Antibody edits against a NifB/NifX family protein

The target is a NifB/NifX family molybdenum-iron cluster-binding protein from an unclassified Desulfuromonas, possibly a single domain of it.

Target sequence: MRIAVASKSGTEVDQHFGHAEKFHIYEIGESCASPAKISEVPVVKFCSADPDHVFSHSRMAGILAALDGCALMVTAQIGDYPRQELEKAGIRHVSASGPIEEAICSALHAGNHCHCRSSGCSS

Starting Fv (heavy chain HC and light chain LC, each numbered sequentially): VH: QVQLQESGPGLVKPSETLSLTCSVSGAPYSVYHWIWIRQPAGKGLEWIGRFLYDGTTNYNPSLRSRVTMSVDTSKNQFSLKLTSVTAADTAVYYCARKDYGSSGSPFKFYWGQGTLVTVSS VL: DIQMTQSPATLSASVGDRVSITCRASQSIFILLAWYQQKPGKAPKLLIYKASNLASGVPSRFSGSGSGSEFTLTISSLQPDDFAIYYCQQQNKYPFTFGQGTKVEIK

The predicted pose of the binder on its target:
């Protein structure tokens, strides 16, 4: 499973979806061993100085194209419009904080996608 | 409304280069994946590679040493080159395109009609 | 490369039948699977993406299920327009490999 994470620090879930200029891509196997970072994907950030949303559809389309292959998005926060667009694309969103690997395992455990022991997302 | 059309020679000699162009019409969206897929007669589908709107490319490793994809945005054209062809490269070649930002869905997926390329002496 | 194995290779059925086609991946692809329909002399058509999402304009009698390494395409009530070849494709790791196809024929 491929997971996209918004992170400014690179270690914690600490960034709003709309402010991300890149997403950190993680992969986790069926055994739910510790998630591993596999790449970063640059995007044009969703939020801009244009509150009238003139380019919000085009920015969202660019993010969705870059995330084609991901099943989960983990951010600190997200607005209603991008959340709905992720759902339409079959990408589940989870709001979280704290260490990225723990946030991923917690999100997957709550969704029953894998067995996790304690906080490490392993059986 | 978006239409794709493959063009190129239907016959290519062994050891030469297969060159195909896919043209798009119908006001295509600017955020997309371009894709080449081929199908030998009476057989299944083989993914050749894709070209993302930002220039990122990914090729099938079995073809990587022989395949090149390119886009001419001024002409709305997507091209495939396959070098050193053999009879095993005889197939119907399809271009395909995923356009993002479509209303009502995350993308629209378009296929060309396909073009037969025969590799023969 | 991830190998995709479909079964059966050929399926004979009558109009109105419920039919199911299975696709197995040689390793986990999570939900990153697409199903296509192809009629003779025509390009494939996307039916299902991400294992269970119905593509735009596809009739609701088509459904997809599964995750990990085993997936099923179901047609709840077969129609004359559904006699075709069906392919699965994994979209988890390059190259995005296809299954060998399942031909659905009229009985």
């Amino acid at each position: 499973m491929r997971i996209a994470v918004a992170s400014k620090s690179g270690t914690e879930v600490d960034q709003h979806f709309g402010h991300a200029e890149k997403f950190h891509i993680y992969e986790i196997g069926e055994s739910c061993a510790s998630p591993a970072k596999i790449s970063e994907v640059p995007v044009v950030k969703f939020c801009s100085a244009d509150p009238d949303h003139v380019f919000s559809h085009s920015r969202m389309a660019g993010i969705l194209a870059a995330l084609d292959g991901c099943a989960l998005m983990v951010t600190a926060q997200i607005g209603d419009y991008p959340r709905q667009e992720l759902e339409k694309a079959g990408i589940r969103h989870v709001s979280a904080s704290g260490p990225i690997e723990e946030a991923i395992c917690s999100a997957l455990h709550a969704g029953n996608h894998c067995h996790c022991r304690s906080s490490g997302c392993s059986s | 409304q978006v239409q794709l059309q493959e063009s190129g020679p239907g016959l290519v000699k062994p050891s030469e280069t297969l060159s195909l162009t896919c043209s798009v019409s119908g006001a295509p969206y600017s955020v997309y994946h371009w894709i080449w897929i081929r199908q030998p007669a009476g057989k299944g589908l083989e993914w050749i590679g894709r070209f993302l709107y930002d220039g990122t490319t990914n090729y099938n490793p079995s073809l990587r040493s022989r395949v090149t994809m390119s886009v001419d945005t001024s002409k709305n054209q997507f091209s495939l080159k396959l070098t050193s062809v053999t009879a095993a490269d005889t197939a119907v070649y399809y271009c395909a395109r995923k356009d993002y930002g479509s209303s009502g869905s995350p993308f629209k997926f378009y296929w060309g009609q396909g073009t037969l390329v025969t590799v023969s002496s | 490369d991830i190998q995709m194995t479909q079964s059966p290779a050929t399926l004979s059925a009558s109009v109105g039948d419920r039919v199911s086609i299975t696709c197995r991946a040689s390793q986990s692809i999570f939900i990153l699977l697409a199903w296509y329909q192809q009629k003779p002399g025509k390009a494939p058509k996307l039916l299902i993406y991400k294992a269970s999402n119905l593509a735009s304009g596809v009739p609701s009698r088509f459904s997809g299920s599964g995750s990990g390494s085993e997936f099923t395409l179901t047609i709840s009530s077969l129609q004359p327009d559904d006699f075709a070849i069906y392919y699965c494709q994994q979209q988890n790791k390059y190259p995005f490999t296809f299954g060998q196809g399942t031909k659905v024929e009229i009985k």

All structures and binding outcomes here are computed predictions, with no experiment behind them.

Mutant 1. HC Y29F makes predicted binding far weaker. Y29, in CDR-H1, has no stable contact with the target, yet removing its hydroxyl leaves the antibody without a reliable pose. The contacts do not explain this, though the hydroxyl may help shape the loop. The starting sequence remains the working design.

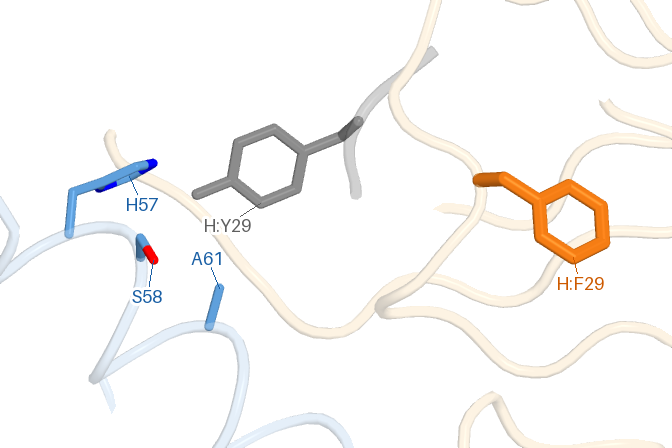
HC Y29F overlaid on the working design's pose near target H57, S58 and A61, with the old side chain gray, the new one orange and target residues blue. Only one of the repeated predictions is pictured each time, with dashes for its possible hydrogen bonds; the discussion ignores those that don't recur across predictions.

Mutant 2. HC D54N leaves predicted binding about the same. Neither the acid nor the amide at this CDR-H2 position holds on to the target. Elsewhere, LC K50 and Q91 gain hydrogen bonds to target D68 and R2, while LC L32 slips off target G69. The edit is not kept.

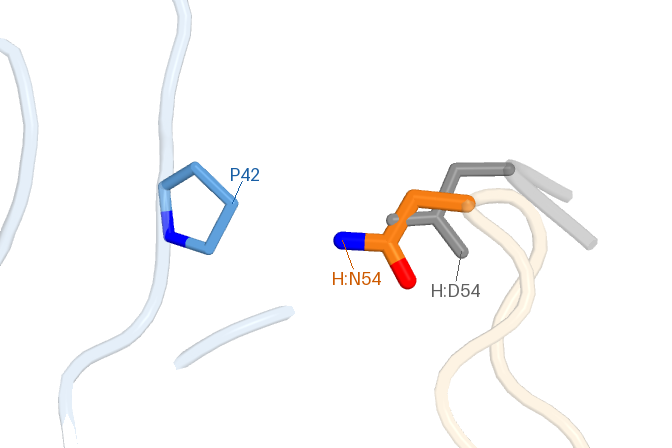
HC D54N, shown with target P42.

Mutant 3. With LC N53F, predicted binding is stronger. The CDR-L2 asparagine only grazes target G90, whereas phenylalanine packs against it. Glycine leaves its backbone exposed, which probably suits a flat ring. LC K50 also gains a hydrogen bond to the target D68 backbone, and HC V31 leaves target G62. This becomes the working design.

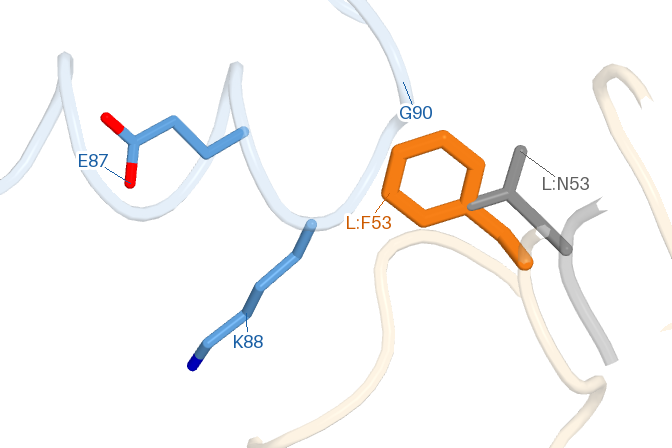
LC N53F beside target E87, K88 and G90.

Mutant 4. HC L52N/Y100F with LC Q91E strengthens predicted binding. In CDR-H3, F100 gives up the tyrosine's hydrogen bond to target D68 but packs against it and still covers helix residues A61, L64 and A65, a nonpolar patch suited to the ring. HC N52 loses the leucine's contact with target A65, and LC E91, like the glutamine, only brushes target R2.

HC V31 and H33 now pack on target A65, and HC R50 forms a salt bridge with target D68, while LC K50 loses its bond to that residue. The gain cannot be assigned to one edit, and all three enter the working design.

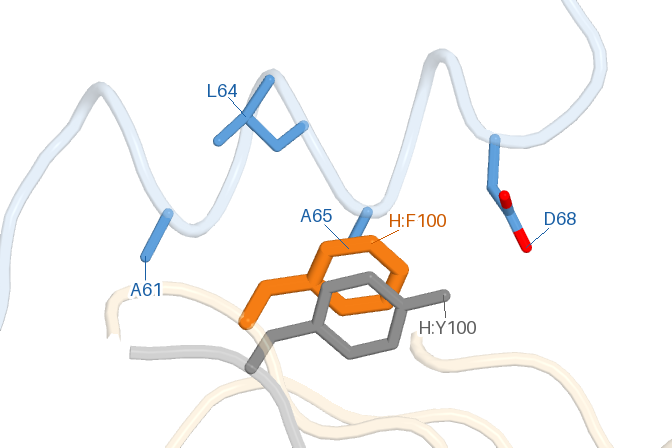
HC Y100F against target A61, L64, A65 and D68.

Mutant 5. HC D54N with LC S28N/L32M gives stronger predicted binding. In CDR-L1, N28 rests on target E30 as serine did, and flexible M32 packs on target G69, where leucine only skimmed G69 and A71. Neighbouring LC F30 and I31 gain packing on target C32 and A71. HC N54 still makes no lasting contact and was neutral alone, so a closer CDR-L1 fit is the likelier cause. All three edits are carried forward.

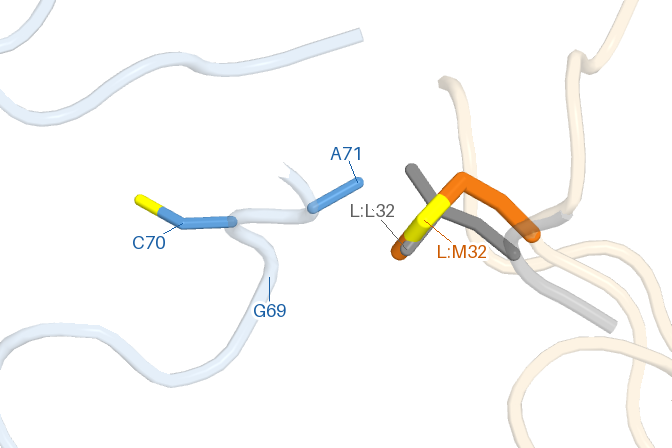
LC L32M next to target G69, C70 and A71.

Mutant 6. Predicted binding is weaker for HC Y53D/G101K with LC F30S. HC K101 reaches well beyond the glycine's light touch on target A61, packing along H57, M60, A61, L64 and E85, with hydrogen bonds to H57 and Y81 and a salt bridge to E85. However, HC D53 loses the tyrosine's packing on target A65 and A66, and LC S30 keeps M1 but drops I28, C32 and H113. Losing the rings plausibly outweighs the lysine's gains. The working design stands.

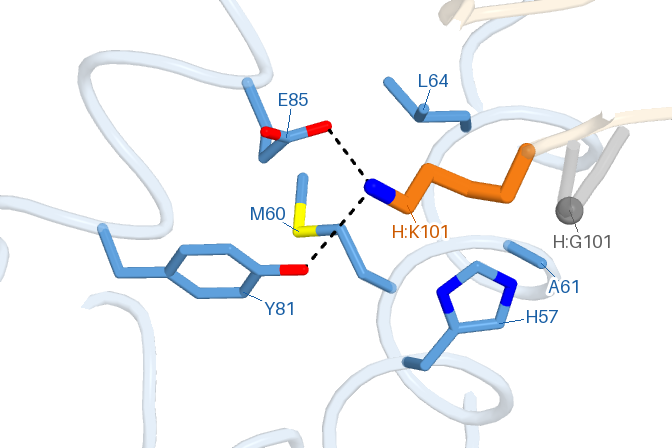
HC G101K among target H57, M60, A61, L64, Y81 and E85.

Mutant 7. HC H33D/F100Y with LC F30Y weakens predicted binding. HC H33 hydrogen-bonds to the target A65 backbone and packs on A65 and D68; aspartate instead puts a negative charge beside D68, and the HC R50 salt bridge disappears. HC Y100 regains its hydrogen bond to target D68 but loses A61. LC Y30 trades target H113 for packing and a backbone hydrogen bond at G29. Charge repulsion is a likely cause, though it is not isolated. None of the edits is kept.

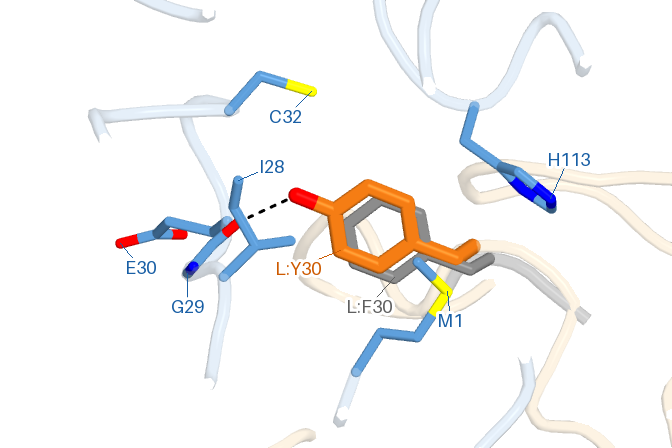
LC F30Y with target M1, I28, G29, E30, C32 and H113.

Mutant 8. LC F30V alone is enough to make predicted binding weaker. Valine still meets target M1 and H113 but no longer reaches I28 or C32. Since both side chains are hydrophobic, this patch seems to need the ring's size as well. F30 stays.

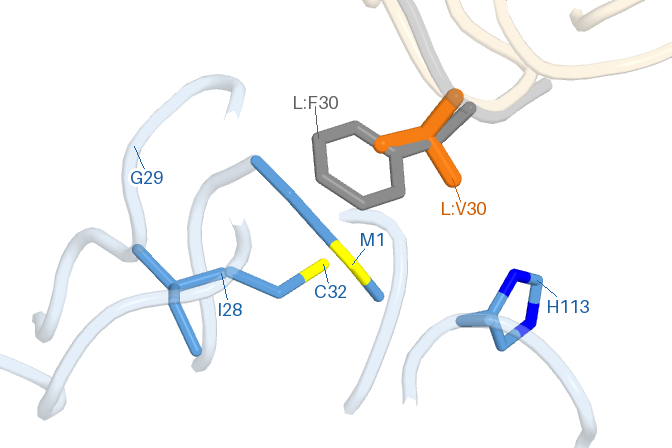
LC F30V facing target M1, I28, G29, C32 and H113.

Mutant 9. HC Y53S/K98Q with LC K50P produces far weaker predicted binding, and no dependable pose emerges. HC S53 lacks the ring that covers target A65 and A66, and neutral HC Q98 cannot preserve the salt bridge to target D68. Proline cannot replace LC K50's hydrogen bonds to the target C70 and A89 backbones, and may distort CDR-L2. Any of these could be responsible, and all are dropped.

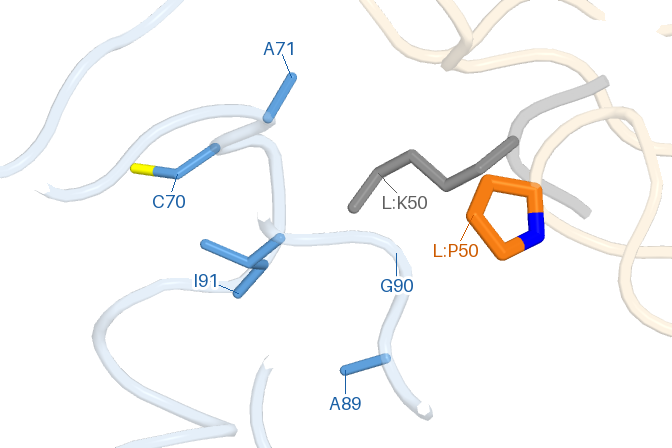
LC K50P overlaid on the working design's pose, with target C70, A71, A89, G90 and I91.

Mutant 10. For HC P106E with LC N28H/K50V, predicted binding is weaker and the antibody sits differently. HC P106 packs on target K88 and A89, while E106 only grazes E40. LC H28 leaves target E30 and barely reaches D68. LC V50 packs on target V41 in place of the lysine's contacts with C70, A89 and G90. Those lost contacts may help set the original orientation. The working design is unchanged.

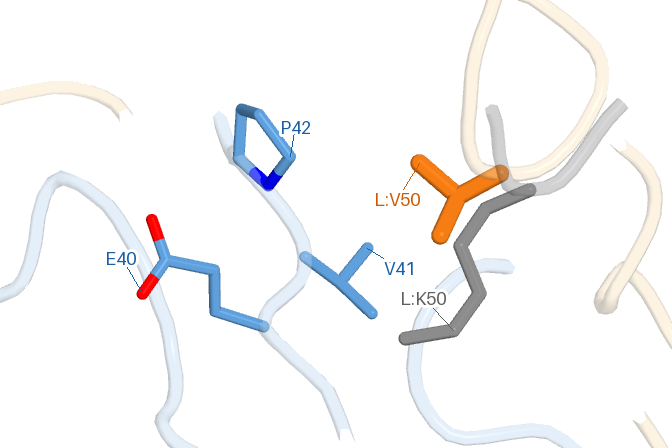
LC K50V near target E40, V41 and P42, with the earlier binder overlaid on the mutant's pose.

Mutant 11. LC Y94N makes little difference to predicted binding. The CDR-L3 tyrosine only brushes target R2, and asparagine has no persistent contact. The salt bridge from HC R50 to target D68 also goes, which suggests it is dispensable here. The edit is set aside.

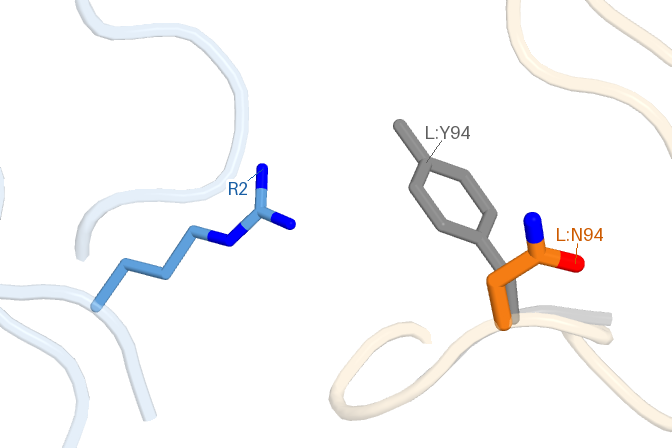
LC Y94N near target R2.

Mutant 12. HC F100K/G101Y with LC I31V leaves predicted binding far weaker, with no trustworthy pose. Lysine might pair with target D68, but it is a poor substitute for HC F100's ring on A61, L64 and A65. HC Y101 adds bulk where glycine may let the loop turn, and LC V31 shortens the side chain resting on target A71. These effects cannot be separated, and the mutant is discarded.

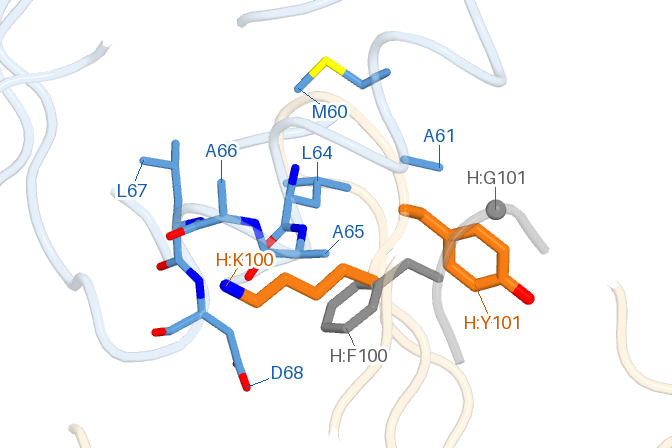
HC F100K/G101Y overlaid on the working design's pose, with target M60, A61, L64, A65 and D68.

Mutant 13. Predicted binding becomes far weaker with HC R50E/Y53L and LC F53S, and the pose is unresolved. HC E50 turns a partner of target D68 into a like charge, probably a greater cost than merely losing the bridge. The other edits remove the HC ring on target A65 and A66 and the LC ring on target G90. The working design keeps all three of its residues.

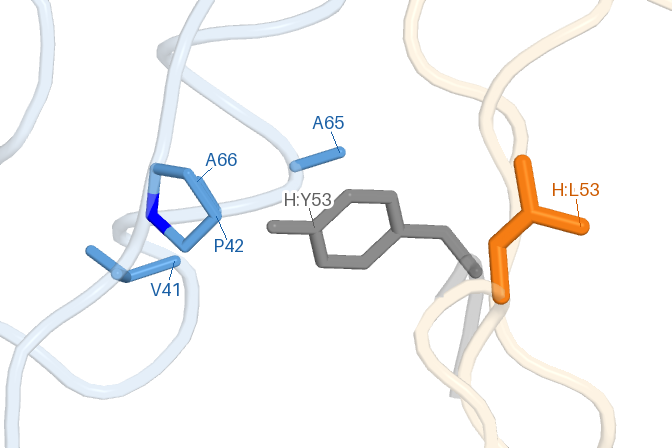
HC Y53L overlaid on the working design's pose, near target V41, P42, A65 and A66.

Mutant 14. LC F30H/M32T/Y49D gives far weaker predicted binding and no settled pose. Histidine is more polar than the ring spanning target M1, I28, C32 and H113, and threonine may be too short to reach target G69. Aspartate removes framework LC Y49's packing on target A89 and probably its hydrogen bond to the K88 backbone. The combined loss of nonpolar surface may account for the result. Nothing is carried forward.

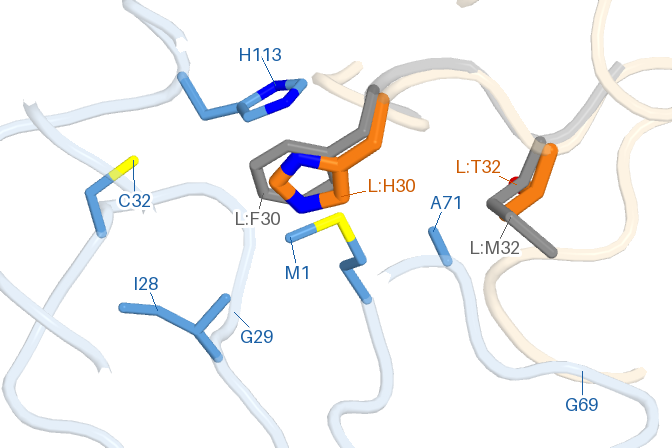
LC F30H/M32T overlaid on the working design's pose, with target M1, I28, C32, G69, A71 and H113.

Mutant 15. With HC F109L, predicted binding is essentially unchanged. Neither residue at this CDR-H3 position engages the target steadily. A new backbone hydrogen bond from HC G101 to target H57 brings no evident benefit, and the edit is not adopted.

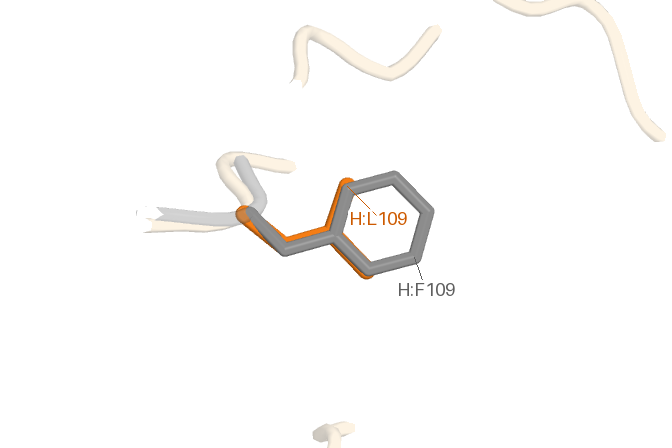
HC F109L, with no target residue near enough to draw.

Mutant 16. HC Y53R with LC F30Y/Y49R results in far weaker predicted binding, without a credible pose. Arginines replace the rings on target A65 and A66 and on A89, and LC R49 may also bring positive charge near target K88. LC Y30 was compatible with a pose in mutant 7, so the arginines are the more likely cause. The working design is retained.

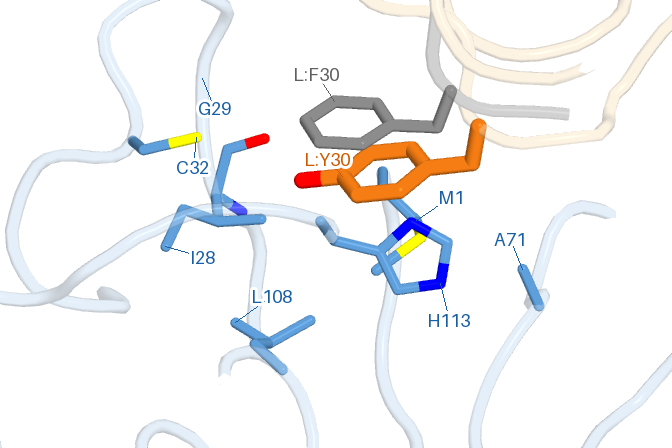
LC F30Y overlaid on the working design's pose, with target M1, I28, G29, C32 and H113.

The best design overall is mutant 5, carrying HC L52N/D54N/Y100F and LC S28N/L32M/N53F/Q91E. Its modelled interface is confident, and its predicted binding is far stronger than that of the start.

Final sequence: VH: QVQLQESGPGLVKPSETLSLTCSVSGAPYSVYHWIWIRQPAGKGLEWIGRFNYNGTTNYNPSLRSRVTMSVDTSKNQFSLKLTSVTAADTAVYYCARKDFGSSGSPFKFYWGQGTLVTVSS VL: DIQMTQSPATLSASVGDRVSITCRASQNIFIMLAWYQQKPGKAPKLLIYKASFLASGVPSRFSGSGSGSEFTLTISSLQPDDFAIYYCQQENKYPFTFGQGTKVEIK

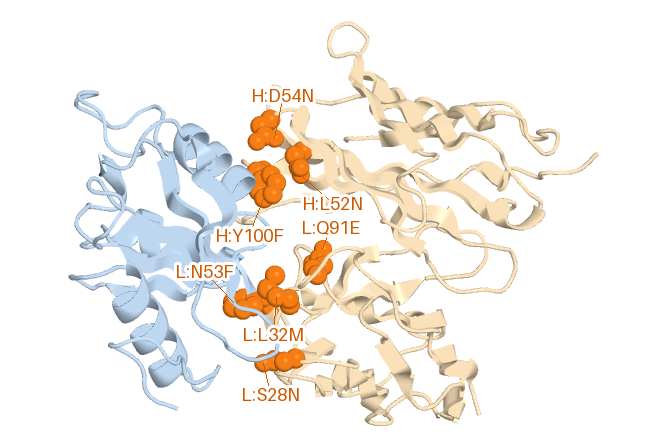
The final complex, with the target pale blue, the binder pale orange and side chains that differ from the start as orange spheres.

The predictions favor aromatic rings over this target's small and nonpolar residues: HC F100 and Y53 on the helix from A61 to A66, LC Y49 and F53 on A89 and G90, and LC F30 across M1, I28, C32 and H113. The two LC phenylalanines have the clearest support, because both positions were edited alone. Nonpolar LC I31 and M32 and HC P106 add packing on target A71, G69 and A89.

Around target D68, the predictions favor HC H33 and the positive charges of HC K98 and R50, although the R50 bridge appears optional. LC K50 suits the exposed backbone of target C70 and A89. They disfavor acids near target D68, small or charged replacements for the rings, and removal of the HC Y29 hydroxyl. Extra hydrogen bonds do not appear to make up for lost aromatic packing.